# Editing a minibinder against an S24 family peptidase

The target is an S24 family peptidase from Bilophila wadsworthia.

Target sequence: MKTQQERWDEIVQRMKEKVDEGGRGSVSRLAELLNTERGTVSKYINGQLKGERVPADKILFFEEKLGLAPVLKRIGVHSPAEPVEGDNLPIIPVFSHAGAGSPSEFFSGTPEVTIPVLPQYFLPDIAAIKVTGDSMEPTISKGAYVGVVPLGEDLIEGGIYLVSRPPFGVLVKRVRLGKEGNIILYSDNPRYEPQELPFEGYEDVIIGKVVWVWQLF

Starting binder: SRRRKIRRNKRAWISEILSFYQSEYEKIIEKNGGEENASESEKRLLKQLEEFIENQKEMLEELEQ

Predicted complex (target, then binder):
Amino acid sequence: MKTQQERWDEIVQRMKEKVDEGGRGSVSRLAELLNTERGTVSKYINGQLKGERVPADKILFFEEKLGLAPVLKRIGVHSPAEPVEGDNLPIIPVFSHAGAGSPSEFFSGTPEVTIPVLPQYFLPDIAAIKVTGDSMEPTISKGAYVGVVPLGEDLIEGGIYLVSRPPFGVLVKRVRLGKEGNIILYSDNPRYEPQELPFEGYEDVIIGKVVWVWQLF
Amino acid sequence: SRRRKIRRNKRAWISEILSFYQSEYEKIIEKNGGEENASESEKRLLKQLEEFIENQKEMLEELEQ
């Protein structure tokens, strides 16, 4: 069993590692993560506090924030510190690029296949799309799988999205804000021209957020 | 409004995902003529599908509030 001092020593060591890895501003970011001040973080790193004097609830809080706490299993959610066995991997549906204007139309076709994913890439609302075009090369290759989730309330500058362009089906594009508040859909492949989209009603065209890419090179 | 439409689209998306997991569950049951006849790997998959189905139901309940 680890003593309180031994646990504190591990916390301090992890703080040192984050500062060494983080470079400029790392102490400030660490202080923000730990809900404290930079001066306090410096005191911890410099060994100015004995672990036996640290309140136990603070030790638990720091262990959690620094990734030292045991992973708690909740209602089907996985946050593994260790590898997951292959036959226990969650599965997700894969859909082809059939035409669709809405989420229900997007799923109206039969899923092509299912694929297993590592738990950290599984989200309960996720589906996958097999990419059939080259417009996002070199970032996303033809034949890749992209994991997609429902559209959130905010668009992320430069984020990758699933867009509906009937009758061509669904496409993968980046999004940015244009000069007049319109939305620009653009491709990582420079052979493709950007497209403009009115800000009003974009949720009828931008139907999902790409959250990961799984591909061979 | 935009917020209402996004929420409605999310509900539709999650409903389809729930339907997918329910269909996969039933396929395994029907293929084997019952859960007790499923292989051990299929029984583990059934357990995972039950968890996914419950998660989707909870998400739908939250979105319908």

Every structure and every change in binding described here comes from prediction, not from experiment.

## Design 1: R3Q and R44L

The starting binder is the first reference. Its Arg3, in helix 1, forms a salt bridge with target Glu153, and its Arg44, in helix 2, forms another with target Asp87. Both become uncharged.

The design ranks lower, and no reliable binding pose emerges. Losing charges that complement an acidic surface is a plausible cause, though the two edits cannot be separated.

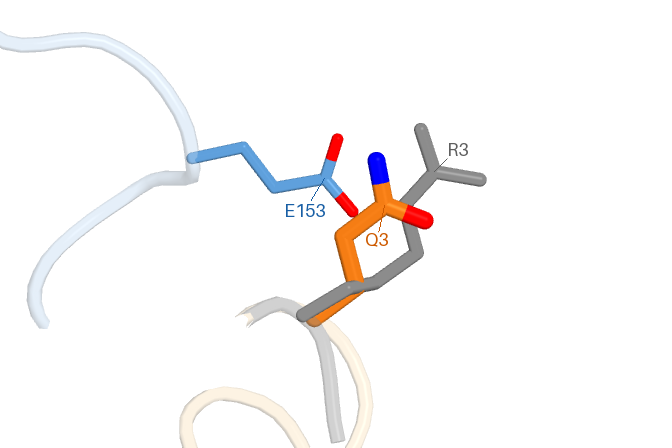
R3Q is overlaid on the reference pose near target Glu153, with the old side chain gray, the new one orange and target residues blue. Each close-up shows one of several predicted models, with close polar atoms joined by dashes; the discussion ignores those that don't recur across predictions.

## Design 2: F52M

Binder Phe52, in helix 2, rests against target Pro90 and Phe122. Methionine replaces its ring with a flexible chain.

The ranking is essentially unchanged, so phenylalanine stays. Met52 touches the same two residues, suggesting that this patch accepts a sizable nonpolar side chain without requiring a ring.

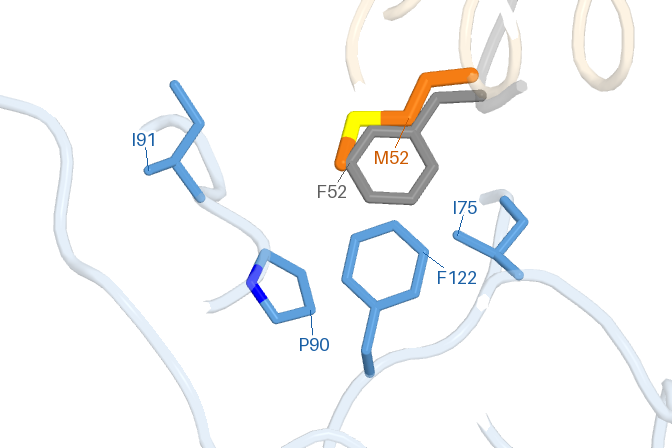
F52M is shown with target Ile75, Pro90, Ile91 and Phe122.

## Design 3: N55I

Binder Asn55, a polar residue in helix 2, has no lasting contact with the target.

With isoleucine here, the design ranks higher and becomes the reference. Ile55 lies against target Pro124. Proline's ring offers a nonpolar surface, and covering it probably extends the hydrophobic contact along helix 2.

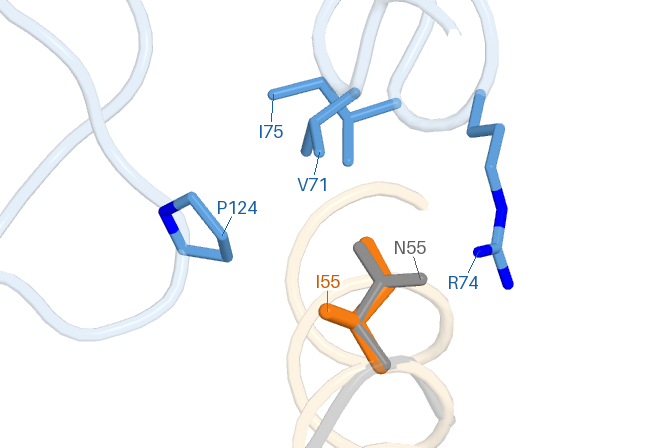
N55I is shown with target Val71, Arg74, Ile75 and Pro124, the old binder overlaid on the new pose.

## Design 4: A12M

In helix 1, the binder's small Ala12 only grazes target Pro103 and Ser104.

Methionine ranks far lower, leaving the binder's placement uncertain. There may be too little room for a longer side chain: a light contact need not mean an empty pocket.

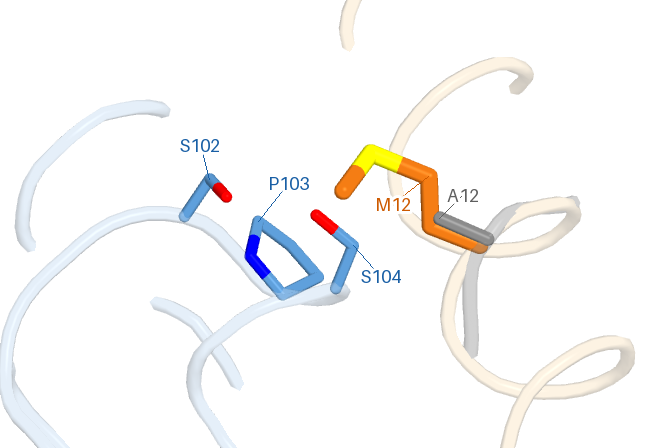
A12M is overlaid on the reference pose beside target Ser102, Pro103 and Ser104.

## Design 5: Q56N

Binder Gln56, in helix 2, hydrogen-bonds to the backbone of target Pro124. Asparagine carries the same amide on a shorter stem.

This design ranks far lower. The hydrogen bond survives, but in helix 1, binder Arg2 loses its salt bridge to target Glu203 and binder Trp13 loses touch with target Phe106. The local contacts do not explain so large a drop.

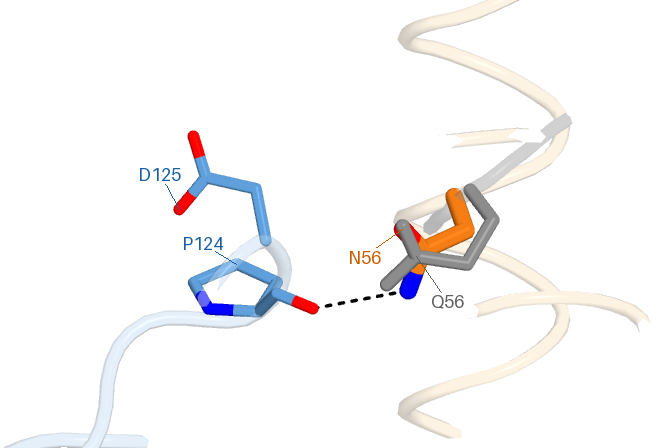
Q56N is shown with target Pro124 and Asp125.

## Design 6: E58R

Binder Glu58, in helix 2, makes no consistent target contact. Arginine reverses its charge.

The result ranks far lower and has no dependable pose. No lost contact accounts for this. Repulsion from nearby target Arg74 is one possibility, since charges act without touching.

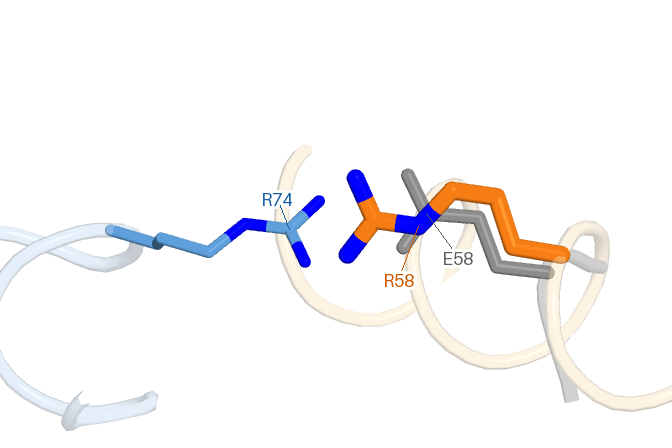
E58R is overlaid on the reference pose near target Arg74.

## Design 7: I6R and E51W

Binder Ile6, in helix 1, sits against target Gly152 and Glu153, while binder Glu51, in helix 2, has no regular partner. They become arginine and tryptophan.

Together the edits rank far lower, and the complex cannot be modelled reliably. Arginine may disturb a close fit, or tryptophan may be too bulky; either edit could be responsible.

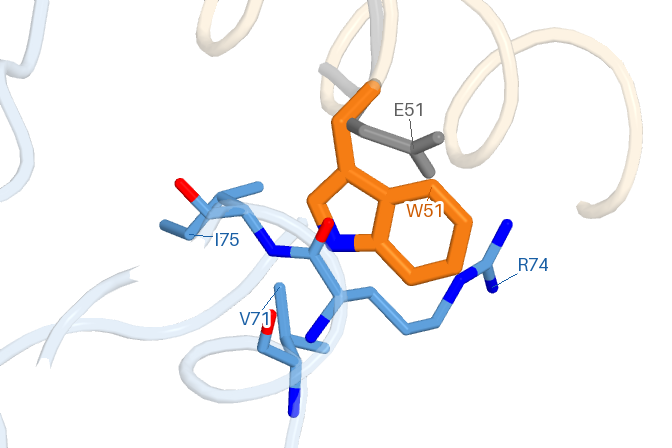
E51W is overlaid on the reference pose near target Val71, Arg74 and Ile75.

## Design 8: E62Q

Near the end of helix 2, binder Glu62 has no stable contact with the target. Glutamine keeps its size but removes its charge.

The design ranks about level with the reference and is set aside. Gln62 finds no partner either, so this charge seems to matter little.

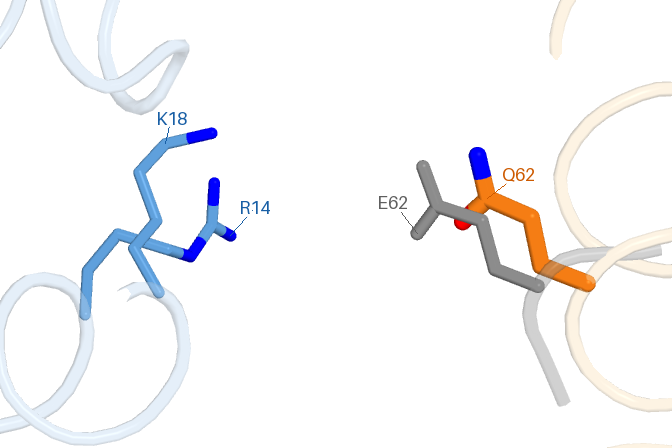
E62Q is shown with target Arg14 and Lys18.

## Design 9: Y21R

Binder Tyr21, in helix 1, hydrogen-bonds to the backbone of target Ile91.

Arginine ranks far lower, with no trustworthy pose. It can also donate hydrogen bonds, but tyrosine's rigid ring probably positions its hydroxyl and suits the nonpolar surroundings in a way a flexible, charged chain cannot.

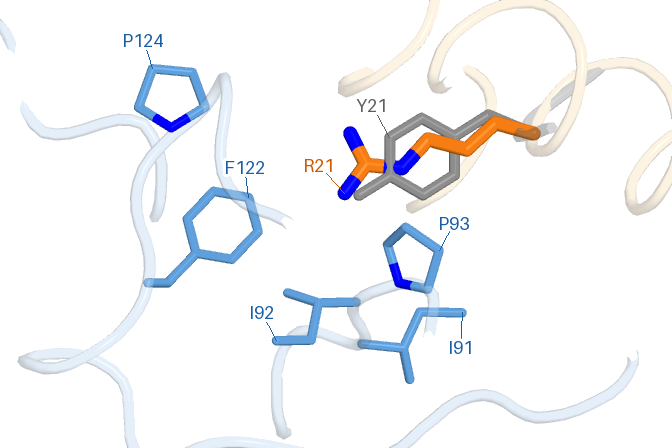
Y21R is overlaid on the reference pose among target Ile91, Ile92, Pro93, Phe122 and Pro124.

## Design 10: F52Q

Binder Phe52, which covers target Pro90 and Phe122, now becomes polar glutamine.

The design ranks lower. Gln52 reaches Phe122 but not Pro90, and binder Leu45 loses contact with target Ile91. Glutamine is close in size to the tolerated methionine, so polarity is the likely problem.

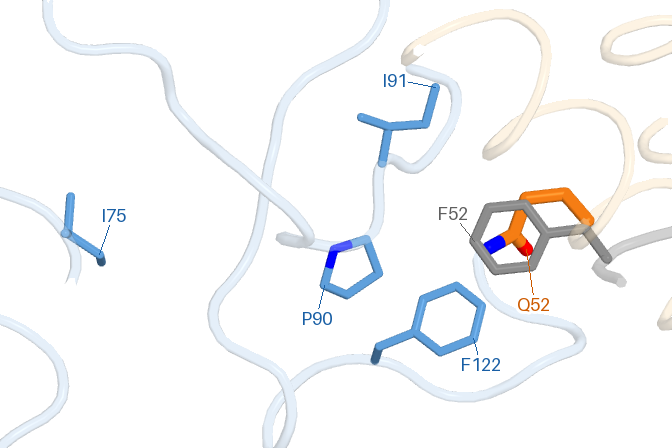
F52Q is shown with target Ile75, Pro90, Ile91 and Phe122.

## Design 11: E51Q

Binder Glu51, which has no steady partner on the target, trades its acid for an amide.

The ranking holds about even, and glutamate is kept. Gln51 remains unengaged, while binder Arg44 gains contact with target Asn88 and binder Leu45 loses target Ile91. The charge at position 51 appears dispensable.

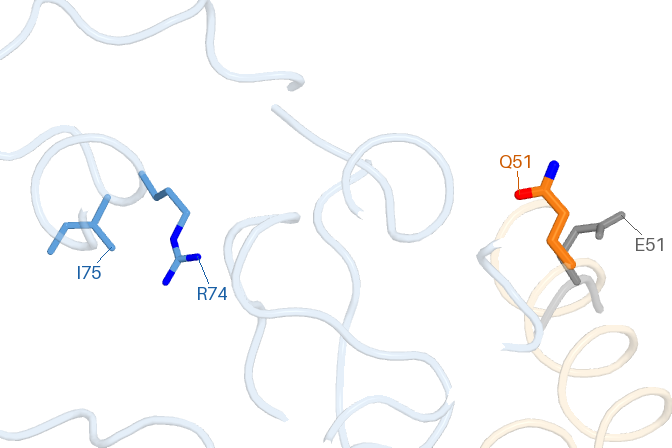
E51Q is shown with target Arg74 and Ile75.

## Design 12: L45R and E62D

Binder Leu45, in helix 2, leans on target Ile91, and binder Glu62 makes no lasting contact. They become arginine and aspartate.

The pair ranks higher, and both edits enter the reference. Arg45 still touches Ile91 and adds hydrogen bonds to the backbone of target Asp87 and Leu89, whereas Asp62 stays free. Binder Arg44 and Gln48 engage target Asn88, and binder Phe20 meets target Ile92, although binder Trp13 loses target Phe106.

Arginine suits such a loop because its stem can cover nonpolar surface while its tip bonds to exposed carbonyls. That makes L45R the likelier contributor, but it is not tested alone.

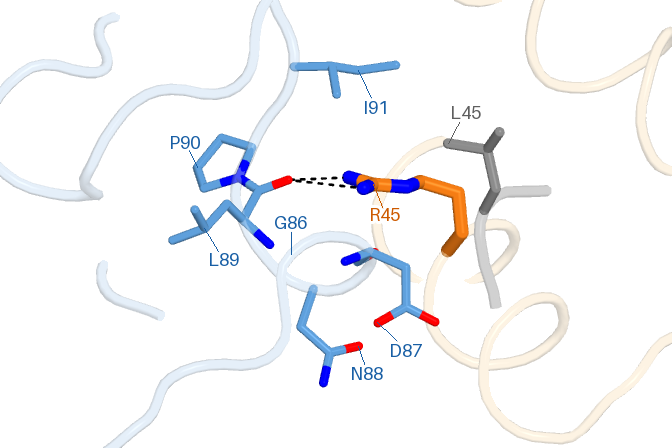
L45R is shown beside the target stretch from Gly86 to Ile91.

## Design 13: F20I and E51V

Binder Phe20, in helix 1, nestles among target Ile92, Pro93, Pro111 and Thr114, while binder Glu51 has no steady partner. They become isoleucine and valine.

This combination ranks far lower and yields no convincing pose. Isoleucine may underfill the space the ring occupies, and both replacements branch near the backbone, which helices tend to disfavor. Neither edit can be blamed individually.

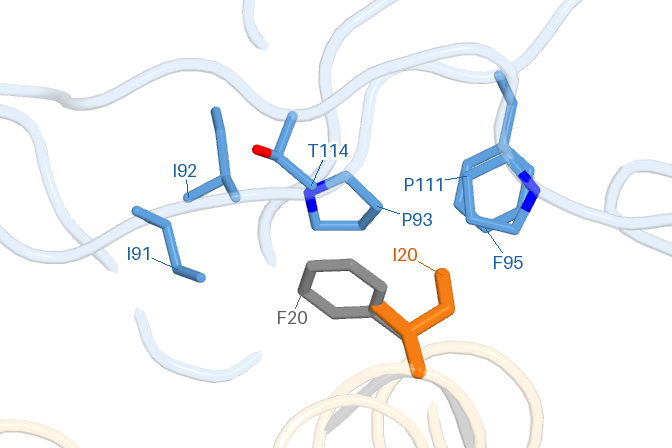
F20I is overlaid on the reference pose among target Ile91, Ile92, Pro93, Phe95, Pro111 and Thr114.

## Design 14: E16M

Binder Glu16, in helix 1, lies against target Phe107.

Methionine ranks higher, making this design the reference. Met16 contacts target Phe95, Phe106 and Phe107. Binder Asn9 and Ala12 also reach Phe107 and binder Trp13 regains Phe106, while binder Arg44 lets go of target Asn88. A flexible nonpolar chain probably fits this aromatic cluster better than a carboxylate, which is costly to pull out of water.

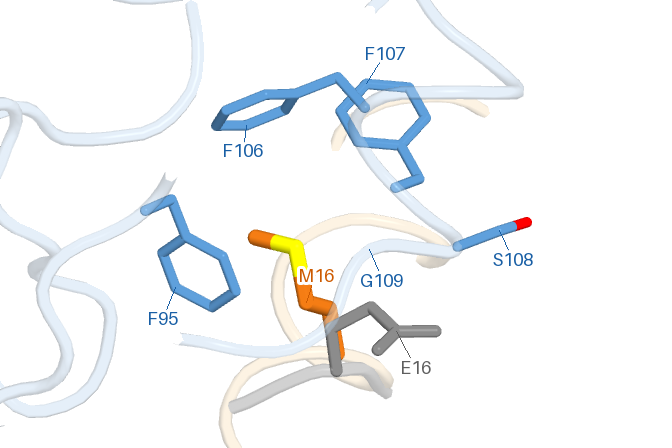
E16M is shown with target Phe95, Phe106, Phe107, Ser108 and Gly109.

## Design 15: Q56N and M59K

In helix 2, binder Gln56 bonds to the backbone of target Pro124, and binder Met59 touches target Pro124 and Asp125. They become asparagine and lysine.

The design ranks about the same, so neither edit is kept. Asn56 preserves the hydrogen bond, and Lys59 touches Pro124 and forms a salt bridge with Asp125. Binder Ile17 and Arg45 pick up contacts with target Asp125 and Ile91, respectively. The new bridge may only repay the cost of removing water from its charges.

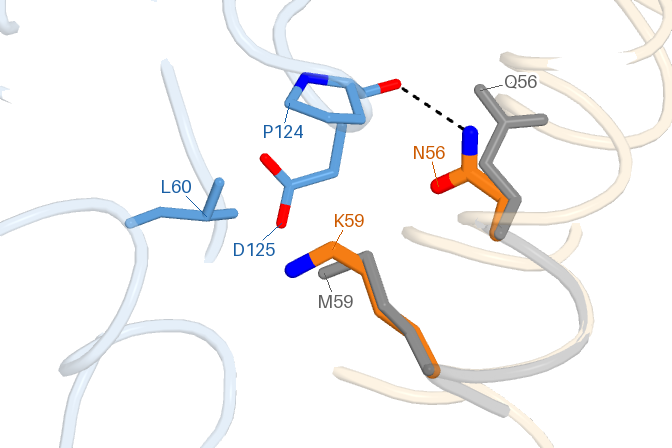
M59K and Q56N are shown with target Leu60, Pro124 and Asp125, the old binder overlaid on the new pose.

## Design 16: Q56N

Binder Gln56, bonded to the backbone of target Pro124, is shortened on its own in the current reference.

The ranking barely moves, and glutamine stays. Asn56 holds the bond, and binder Ile17 gains contact with target Asp125. This suggests that M59K was roughly neutral too. The same Q56N edit ranked far lower in design 5, so its effect may depend on the surrounding sequence, though the contacts do not show why.

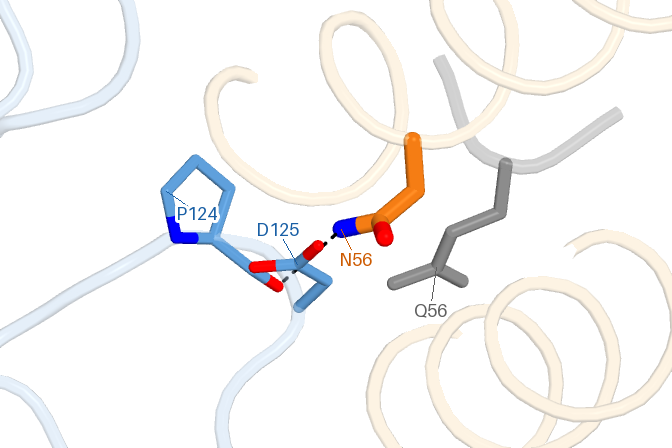
Q56N is shown beside target Pro124 and Asp125.

## Design 17: F52D

Binder Phe52, against target Pro90 and Phe122, is replaced by short, charged aspartate.

The design ranks lower. Asp52 only brushes Phe122. Binder Tyr21 and Gln48 lose their hydrogen bonds to the target backbone, and binder Glu24 loses target Ile91, although binder Arg45 gains contact with it. Together with methionine and glutamine, this points to a need for nonpolar bulk here.

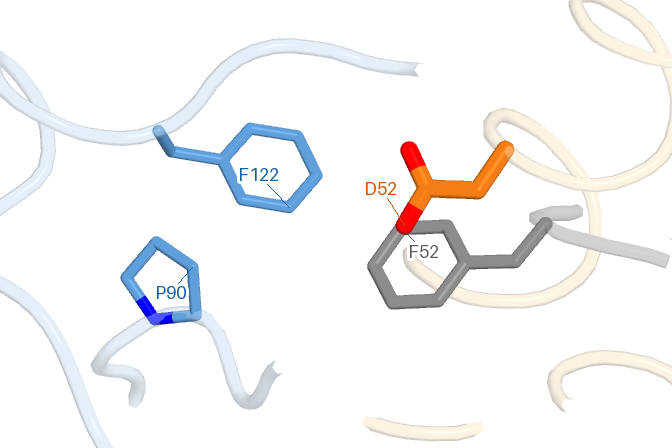
F52D is shown with target Pro90 and Phe122.

## The resulting binder

Design 14 is the best overall. It carries E16M, L45R, N55I and E62D, ranks far higher than the starting binder, and has a confidently predicted interface.

Final binder: SRRRKIRRNKRAWISMILSFYQSEYEKIIEKNGGEENASESEKRRLKQLEEFIEIQKEMLEDLEQ

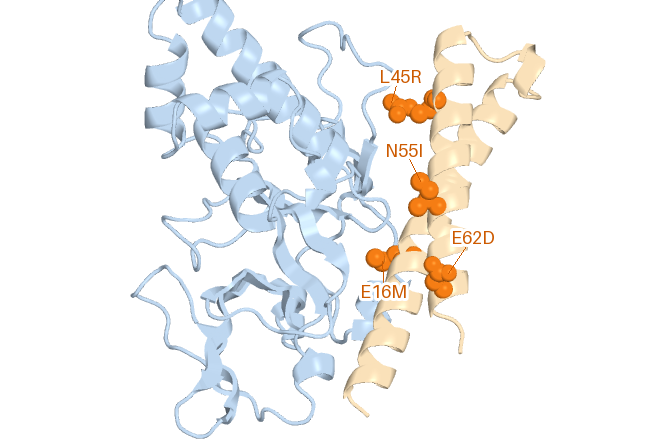
The whole final complex is shown with the target pale blue, the binder pale orange and side chains that differ from the start as orange spheres.

## What this target wants

The predictions favor nonpolar side chains on the target's nonpolar patches: methionine at binder position 16 against Phe95, Phe106 and Phe107, isoleucine at 55 against Pro124, and phenylalanine or methionine at 52 against Pro90 and Phe122. Binder Trp13 and Phe20 make broad contacts and look worth keeping, though Trp13 is never edited and Phe20 never alone.

Around this core, the modelled binder hydrogen-bonds to target backbone through Tyr21, Arg45, Gln48 and Gln56. Its Arg3, Lys5 and Arg44 pair with target Glu153, Glu203 and Asp204, and Asp87, respectively, suggesting that these positions should stay positive.

The predictions disfavor polar or charged residues at binder position 52, arginine at 21 or 58, and a side chain as long as methionine at 12. Removing the charge at 51 or 62 makes little difference, and a salt bridge from 59 brings no evident gain.